# Mutating a minibinder against a DUF503 protein

The target is a DUF503 domain-containing protein from a Chloroflexota bacterium.

Target sequence: MHIAAAQVSLHIHASSSLKDKRRVVHSVVSKLRNKHSVSAAEVGANDSWRSAKIGISIVSGDMRTADQILERALAFVEQAAPEAEVVGVETDAWTFDDV

Starting minibinder sequence: DDEEEILSENEARLVIAMMVAVLMMLFPEDLGEDGEYPPDVEDEVKEFAAILMKKIASMSKKEAKKLFKELLKKAKKSGDVEEALENMKEILLQ

Predicted complex (target, then binder):
């Protein structure tokens, strides 16, 4: 079992409310899930309406496949939200034999 | 060496994302057609994520991997995502 994950930090420069932030984040998350077949969700307890963090993850039996899907998803996020700027990306991958 | 260091907040969030992906892989029948949990299940996932975050925030990566493997074994023995969340929370809240 191979698990690849990323956390993407966004600055949402046009946001004027929590409602604006939720709209932008939901749009990015929905596109990730529909177009890239990844698990995606907003993460963290940040109440700022100008910043958000999105967790992205994929589970595969093949490490190359997991890494390629994650890489494509990250490239997509950079162009999917014209209202938002990617200001940070952290990634990791774990492998568990026979669980 | 970095596996002996205490997880950063960002690293801990990556662990959360990994566990959520595992739950979706193990229990695909609990997801809607759009790949989202129903709202009541999503709330339970968020509660679990908060408990897991609190537990691992003071752990090394090596310790978090051991805990993750234990949680994964519990989830695989569960019948659905709600049972898995309950069983894993029991381990975390000991």

All structures and binding outcomes described here are computed predictions, not measurements.

## 1. D34Q

The binder's loop residue D34 only grazes target R33 and N34. With glutamine there, predicted binding is essentially unchanged. Q34 is just as peripheral, and binder E36 loses its salt bridge to target R33 at no evident cost. The starting sequence remains the working design.

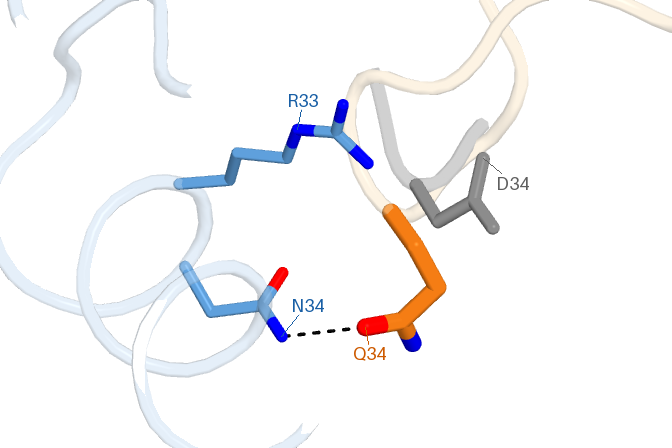
D34Q beside target R33 and N34, with the old side chain gray, the new one orange and target residues blue. Dashes in these pictures mark polar contacts in a single prediction; the discussion ignores those that don't recur across predictions.

## 2. L14I/M25H

In the binder's first helix, L14 rests against target A5, A6, Q7, E90 and T91, while M25 meets target M1 and V59. The double mutant is predicted to bind better and becomes the working design.

On the target, I14 keeps only E90 and T91, and H25 only V59. These reduced contacts do not explain the gain, and neither mutation can be credited separately.

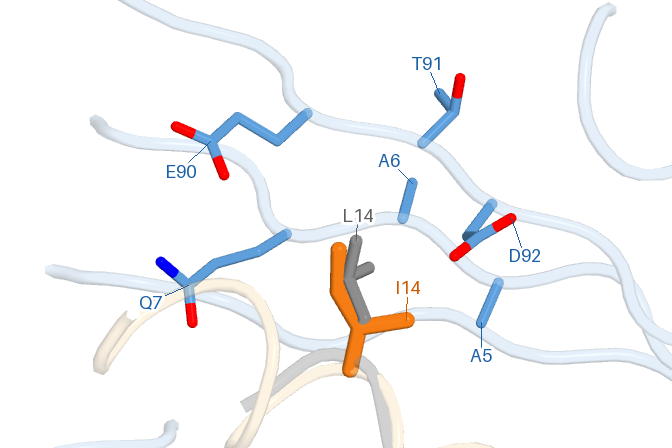
L14I with target A5, A6, Q7, E90, T91 and D92.

## 3. A64E

A64, in the binder's third helix, lies at the edge of target W94. Glutamate makes the design far less likely to bind, by the model, and is discarded. No reliable bound arrangement emerges. A larger, charged side chain probably fits poorly beside the tryptophan ring, where it may have to shed water without gaining a partner.

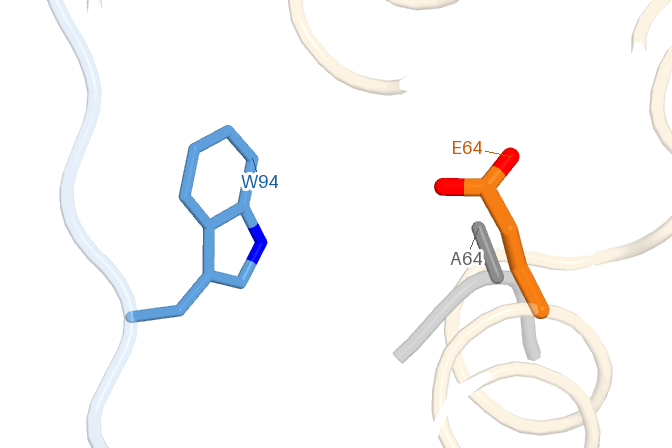
A64E next to target W94.

## 4. V20R

Binder V20, on the first helix, makes only glancing contact with target S39. Arginine comes out ahead in the prediction and is kept.

R20 reaches target A41, and binder R13, A17 and A21 gain contacts with target K53, G55 and I58, respectively. A closer fit along the helix seems to outweigh placing a positive charge near target R33.

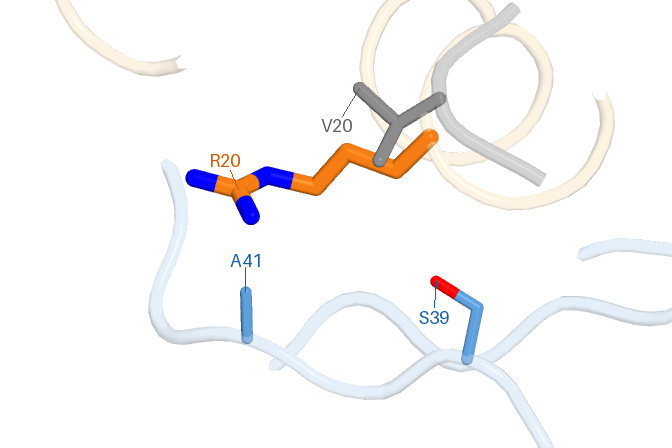
V20R with target S39 and A41.

## 5. L72M

On the binder's third helix, L72 touches target M1, F96 and V99. Methionine leaves predicted binding about the same and is not adopted. It holds target F96 and V99 but loses M1, suggesting that this nonpolar patch accepts more than one side-chain shape.

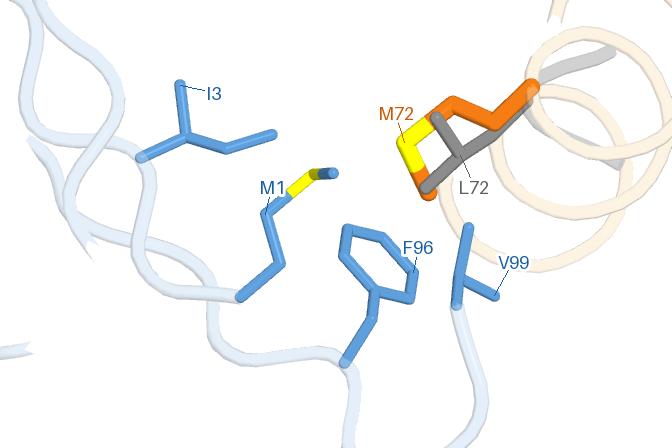
L72M among target M1, I3, F96 and V99.

## 6. F68M

One turn earlier, binder F68 sits against target I3, W94 and F96. The variant comes out level in the prediction, so the working design is unchanged.

M68 retains target W94 and F96 but not I3. Binder K61 gains contact with target W94, while binder L72 loses target M1. An aromatic ring appears dispensable here when a flexible, nonpolar chain replaces it.

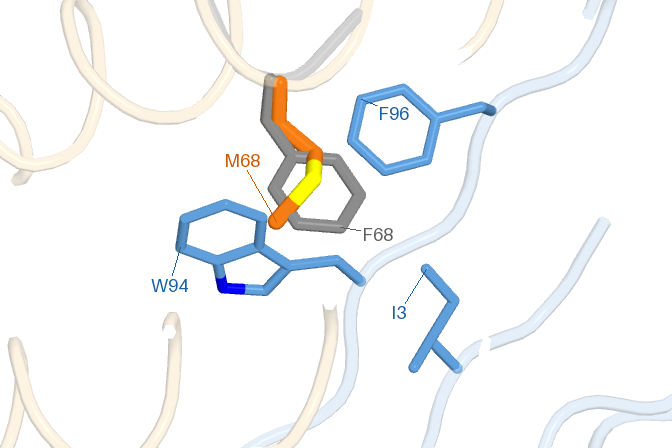
F68M with target I3, W94 and F96.

## 7. F68Y/K69E

This variant adds a hydroxyl to binder F68, by target I3, W94 and F96, and reverses the charge of binder K69, which lies along target F96 and V99. Predicted binding is sharply reduced, and both mutations are dropped.

Each new residue keeps the same partners, though binder R13 loses target G44, so contacts explain little. A buried hydroxyl or a negative charge near the target's acidic C-terminus could be responsible.

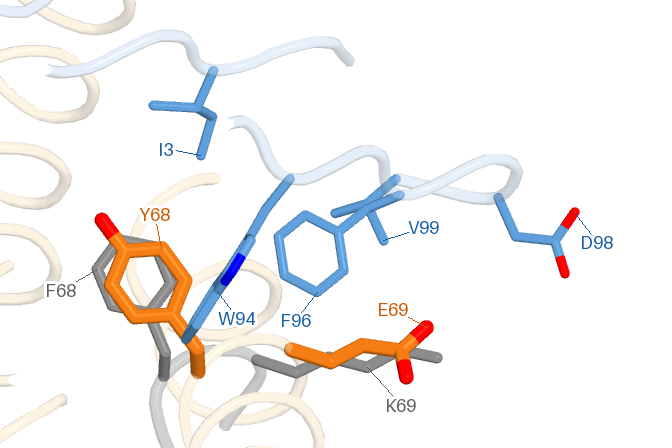
F68Y/K69E with target I3, W94, F96, D98 and V99.

## 8. M24E

M24, on the binder's first helix, leans on target V38 and S39. Glutamate is predicted to stabilize the complex and joins the working design.

E24 forms a salt bridge with target R33 and a hydrogen bond with target S39, and the backbone of binder G35 also bonds to R33. Matching this polar patch probably repays the contacts that binder R13, A17 and A21 lose with target G44, S57 and I58.

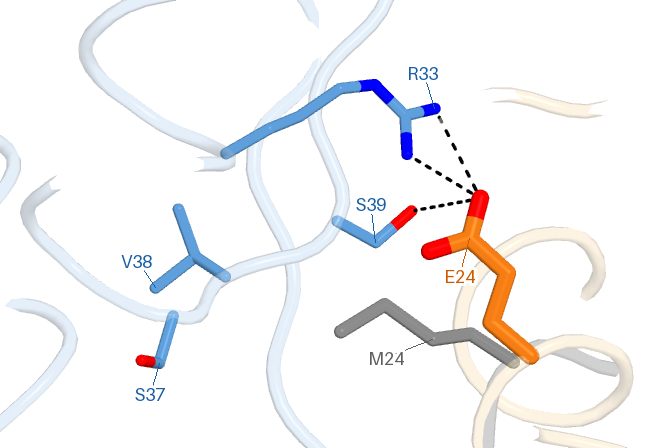
M24E with target R33, S37, V38 and S39.

## 9. E11L

Binder E11, early in the first helix, just brushes target E90. The leucine variant is predicted to bind worse and is set aside.

L11 scarcely reaches target D92. Target R33 loses its bonds to binder E24 and G35 and pairs with binder E36 instead, while binder N10 loses its hydrogen bond to target E90. The cost may therefore be indirect.

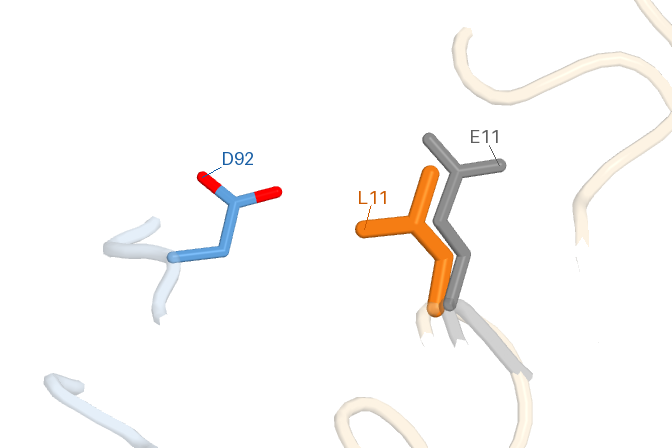
E11L near target D92.

## 10. E5K/R13N/F68M/L72I

Binder E5, in a loop, has no lasting target contact, while R13 touches target Q7, V43 and the like-charged K53. Binder F68 covers target I3, W94 and F96, and L72 meets target M1, F96 and V99. Together the mutations improve predicted binding, and all four are carried forward.

N13 hydrogen-bonds to target Q7 and the G44 backbone, and binder N10 gains a bond to target K53. K5 stays clear of the target, M68 loses target I3, I72 keeps its partners, and binder K61 gains target W94. Trading repulsion for hydrogen bonds is a plausible explanation, although R13N is not tested alone.

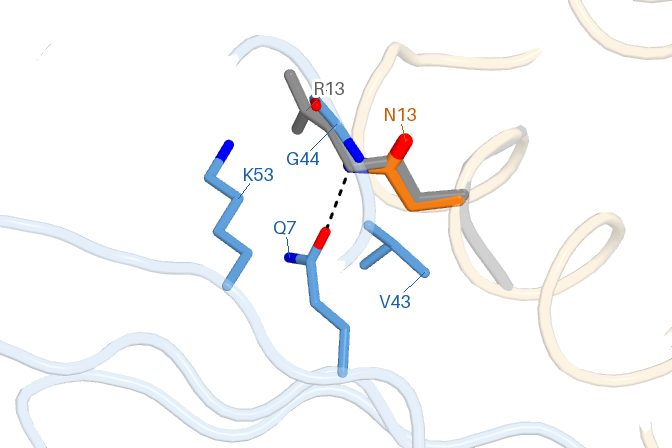
R13N with target Q7, V43, G44 and K53.

## 11. E9F/A17L/H25N/K65M

Binder E9 skims target A45 and K53, and A17 sits against target G55, with a backbone hydrogen bond to target S57. Binder H25 and K65 touch target V59 and W94, respectively. This combination falls far behind in the prediction and is not kept.

F9 finds no steady partner, N25 and M65 keep theirs, and L17 extends to target Q7 and V43. Binder N10 trades its side-chain contacts with target Q7 for a backbone bond, and binder N13 loses its bond to target G44. Leucine may crowd the helix, but the other mutations could contribute.

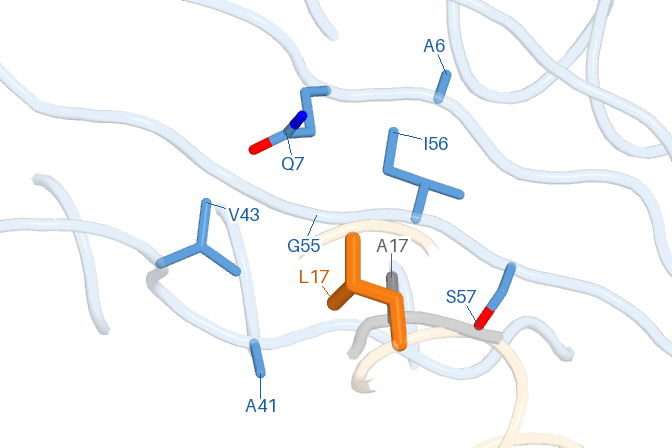
A17L with target Q7, V43, G55, S57 and their neighbors.

## 12. R20K/K65E

Binder R20 contacts target A41 close to R33, and binder K65 lies against target W94. By the model, the variant is much less likely to bind, so neither mutation stays.

K20 loses target A41 and only grazes S39, and binder N13 again loses its bond to target G44. E65 still touches the tryptophan, but a carboxylate suits an electron-rich ring less than lysine does. Either change could be costly.

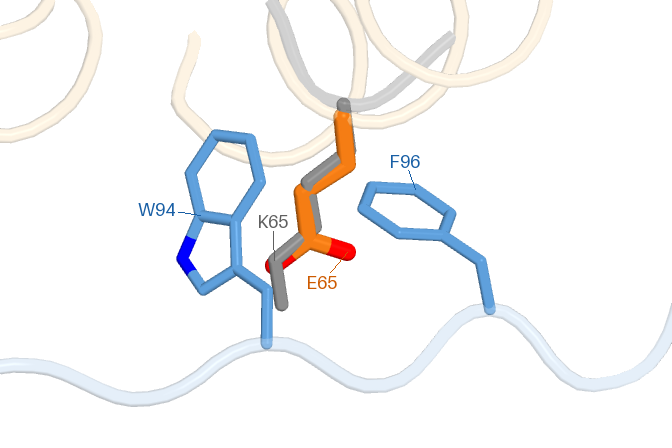
K65E beside target W94 and F96.

## 13. K65D

Here binder K65, the neighbor of target W94, changes alone. Aspartate is predicted to destabilize the complex greatly, and lysine is retained.

D65 hardly reaches target W94, and binder V15 and K61 lose that ring too. Binder M68 loses target F96, although I14 gains target D92. Lysine's length and positive charge probably both help, consistent with the variants containing K65M and K65E.

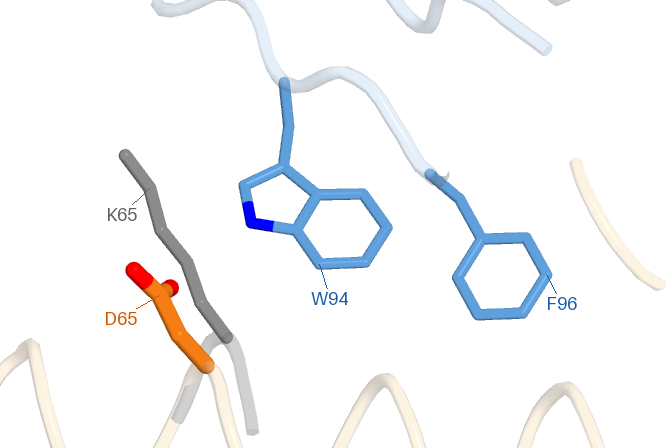
K65D beside target W94 and F96.

## 14. A64G

Glycine removes the methyl group of binder A64, which lightly touches target W94. Predicted binding holds steady, and the working design keeps alanine. G64 is similarly marginal. Taken with A64E, this suggests that the position mainly needs to stay out of the way.

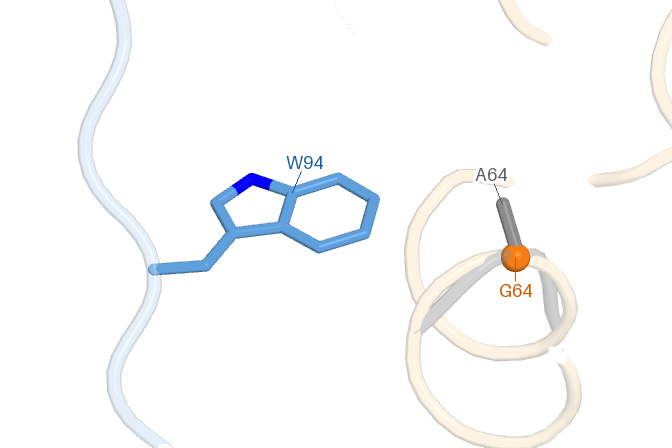
A64G next to target W94.

## 15. A17D/D34M/M68K/K69E

Binder A17 meets target G55 and S57, while D34 grazes target N34. Binder M68 and K69 together cover target W94, F96 and V99. The variant is predicted to bind far worse and is rejected.

The model cannot place it on the target with confidence, so there are no new contacts to interpret. Burying charges at binder positions 17 and 68 is a likely problem, but the mutations cannot be separated.

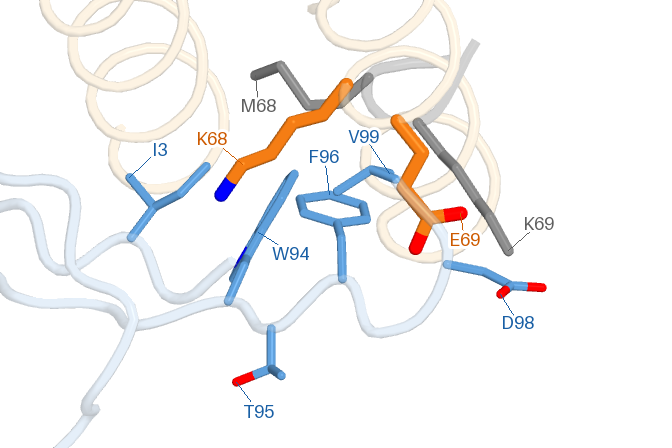
M68K/K69E drawn on the working design's pose, with target I3, W94, T95, F96, D98 and V99.

## 16. I16V/E36A

I16, in the binder's first helix, makes no consistent target contact, and its loop residue E36 only skirts target H26, S30 and R33. The prediction shows no real difference, and neither mutation is adopted. V16 remains out of contact and A36 brushes target R33, so both positions appear to contribute little.

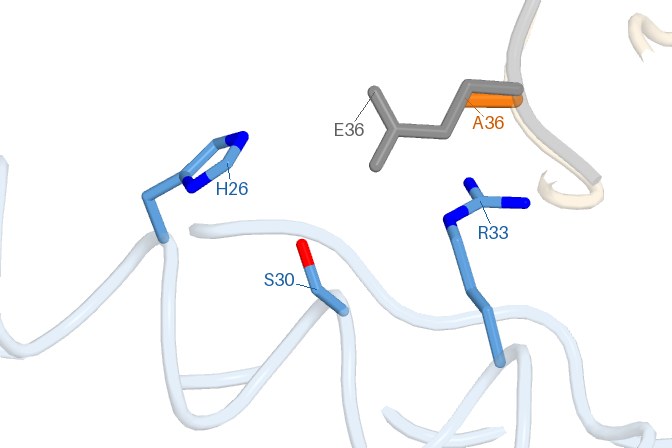
E36A near target H26, S30 and R33.

## 17. A17E/M68L

Binder A17 faces target G55 and S57, and binder M68 rests on target W94 and F96. Predicted binding drops steeply, leaving the working design as it is.

L68 keeps both aromatic partners. E17 hydrogen-bonds to target S39 and the A40 backbone and touches target G55, I56 and S57, while binder N13 loses its bond to target G44. The new bonds may not repay burying a bulky, charged group, though an effect of M68L cannot be excluded.

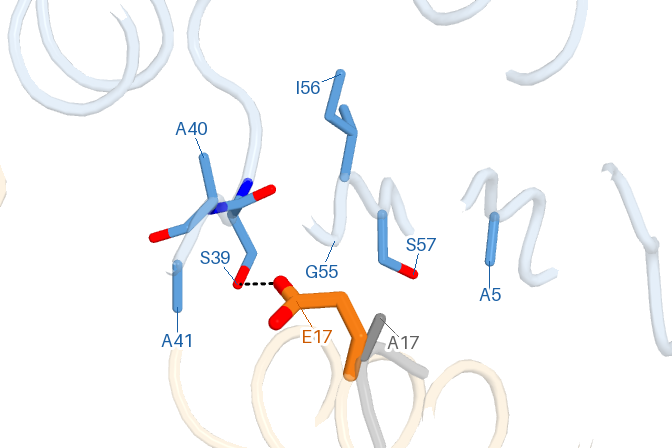
A17E with target S39, A40, G55, I56, S57 and their neighbors.

## 18. N13L

Binder N13 hydrogen-bonds to target Q7 and the G44 backbone and touches target V43. Leucine is predicted to bind about equally well and is not taken up.

L13 nestles against the same residues without those bonds. Binder N10 loses its bonds to target Q7 and E90, while binder I14 gains target D92. Nonpolar packing apparently compensates for the lost hydrogen bonds.

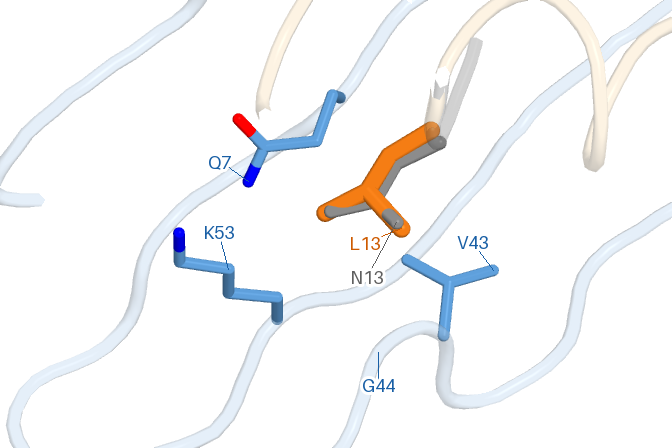
N13L with target Q7, V43, G44 and K53.

## 19. E9D/I14T/K61F/M68K

Binder E9 lies at the fringe of target A45 and K53, and I14 contacts target Q7, E90 and T91. Binder K61 forms a salt bridge with target D92 and touches target W94, while M68 covers target W94 and F96. The variant comes out far behind in the prediction and is discarded.

No dependable complex is modelled. Losing the salt bridge and putting lysine into the aromatic patch are plausible causes, but neither is isolated.

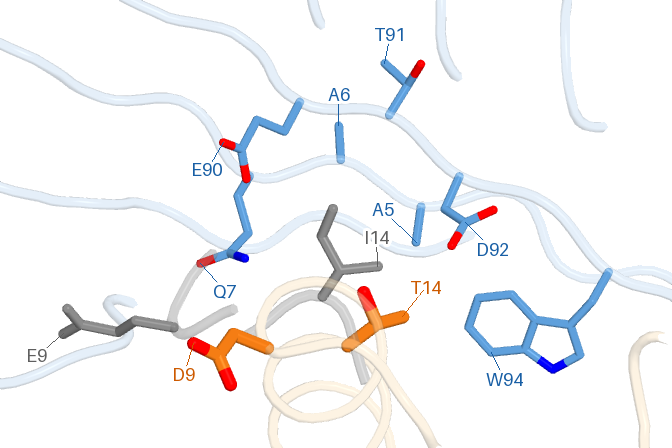
E9D/I14T with target A5, A6, Q7, E90, T91, D92 and W94.

## The final design and what this target wants

The best design overall is variant 10, which carries E5K/R13N/L14I/V20R/M24E/M25H/F68M/L72I. It is predicted to bind far better than the starting design, with a confidently modelled interface.

Final sequence: DDEEKILSENEANIVIAMMRAVLEHLFPEDLGEDGEYPPDVEDEVKEFAAILMKKIASMSKKEAKKLMKELIKKAKKSGDVEEALENMKEILLQ

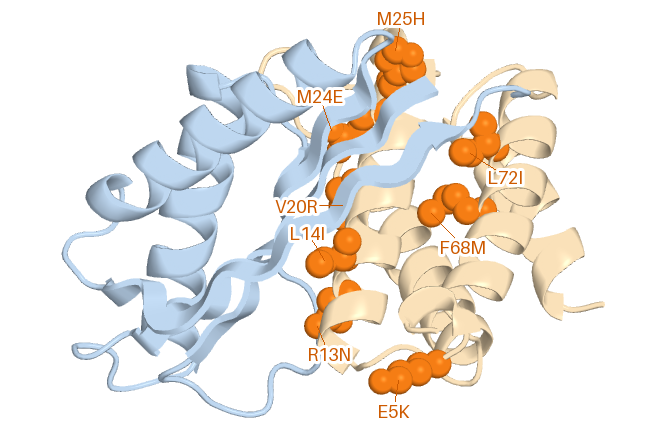
The final complex, with the target pale blue, the binder pale orange and side chains that differ from the start as orange spheres.

The predictions favor a binder whose first and third helices cover the target's strands with a nonpolar center and polar edges. Binder V15, M18 and V22, never varied here, cover the area around target I3 and W94. Binder position 68 accepts phenylalanine or methionine, and 72 accepts leucine, methionine or, in combination, isoleucine.

At the edges, the model favors binder E24 for target R33 and S39, R20 reaching target A41, and K65 along target W94. Binder position 13 does about equally well with asparagine or leucine, both uncharged beside target K53. The final design also retains binder N10 bonded to target Q7, K53 and E90, and binder K61 paired with target D92.

The clearest changes to avoid are acidic residues at binder positions 64 and 65, followed by leucine at 11. Larger residues at 17, lysine or tyrosine at 68, and glutamate at 69 also accompany large predicted losses, though only alongside other mutations.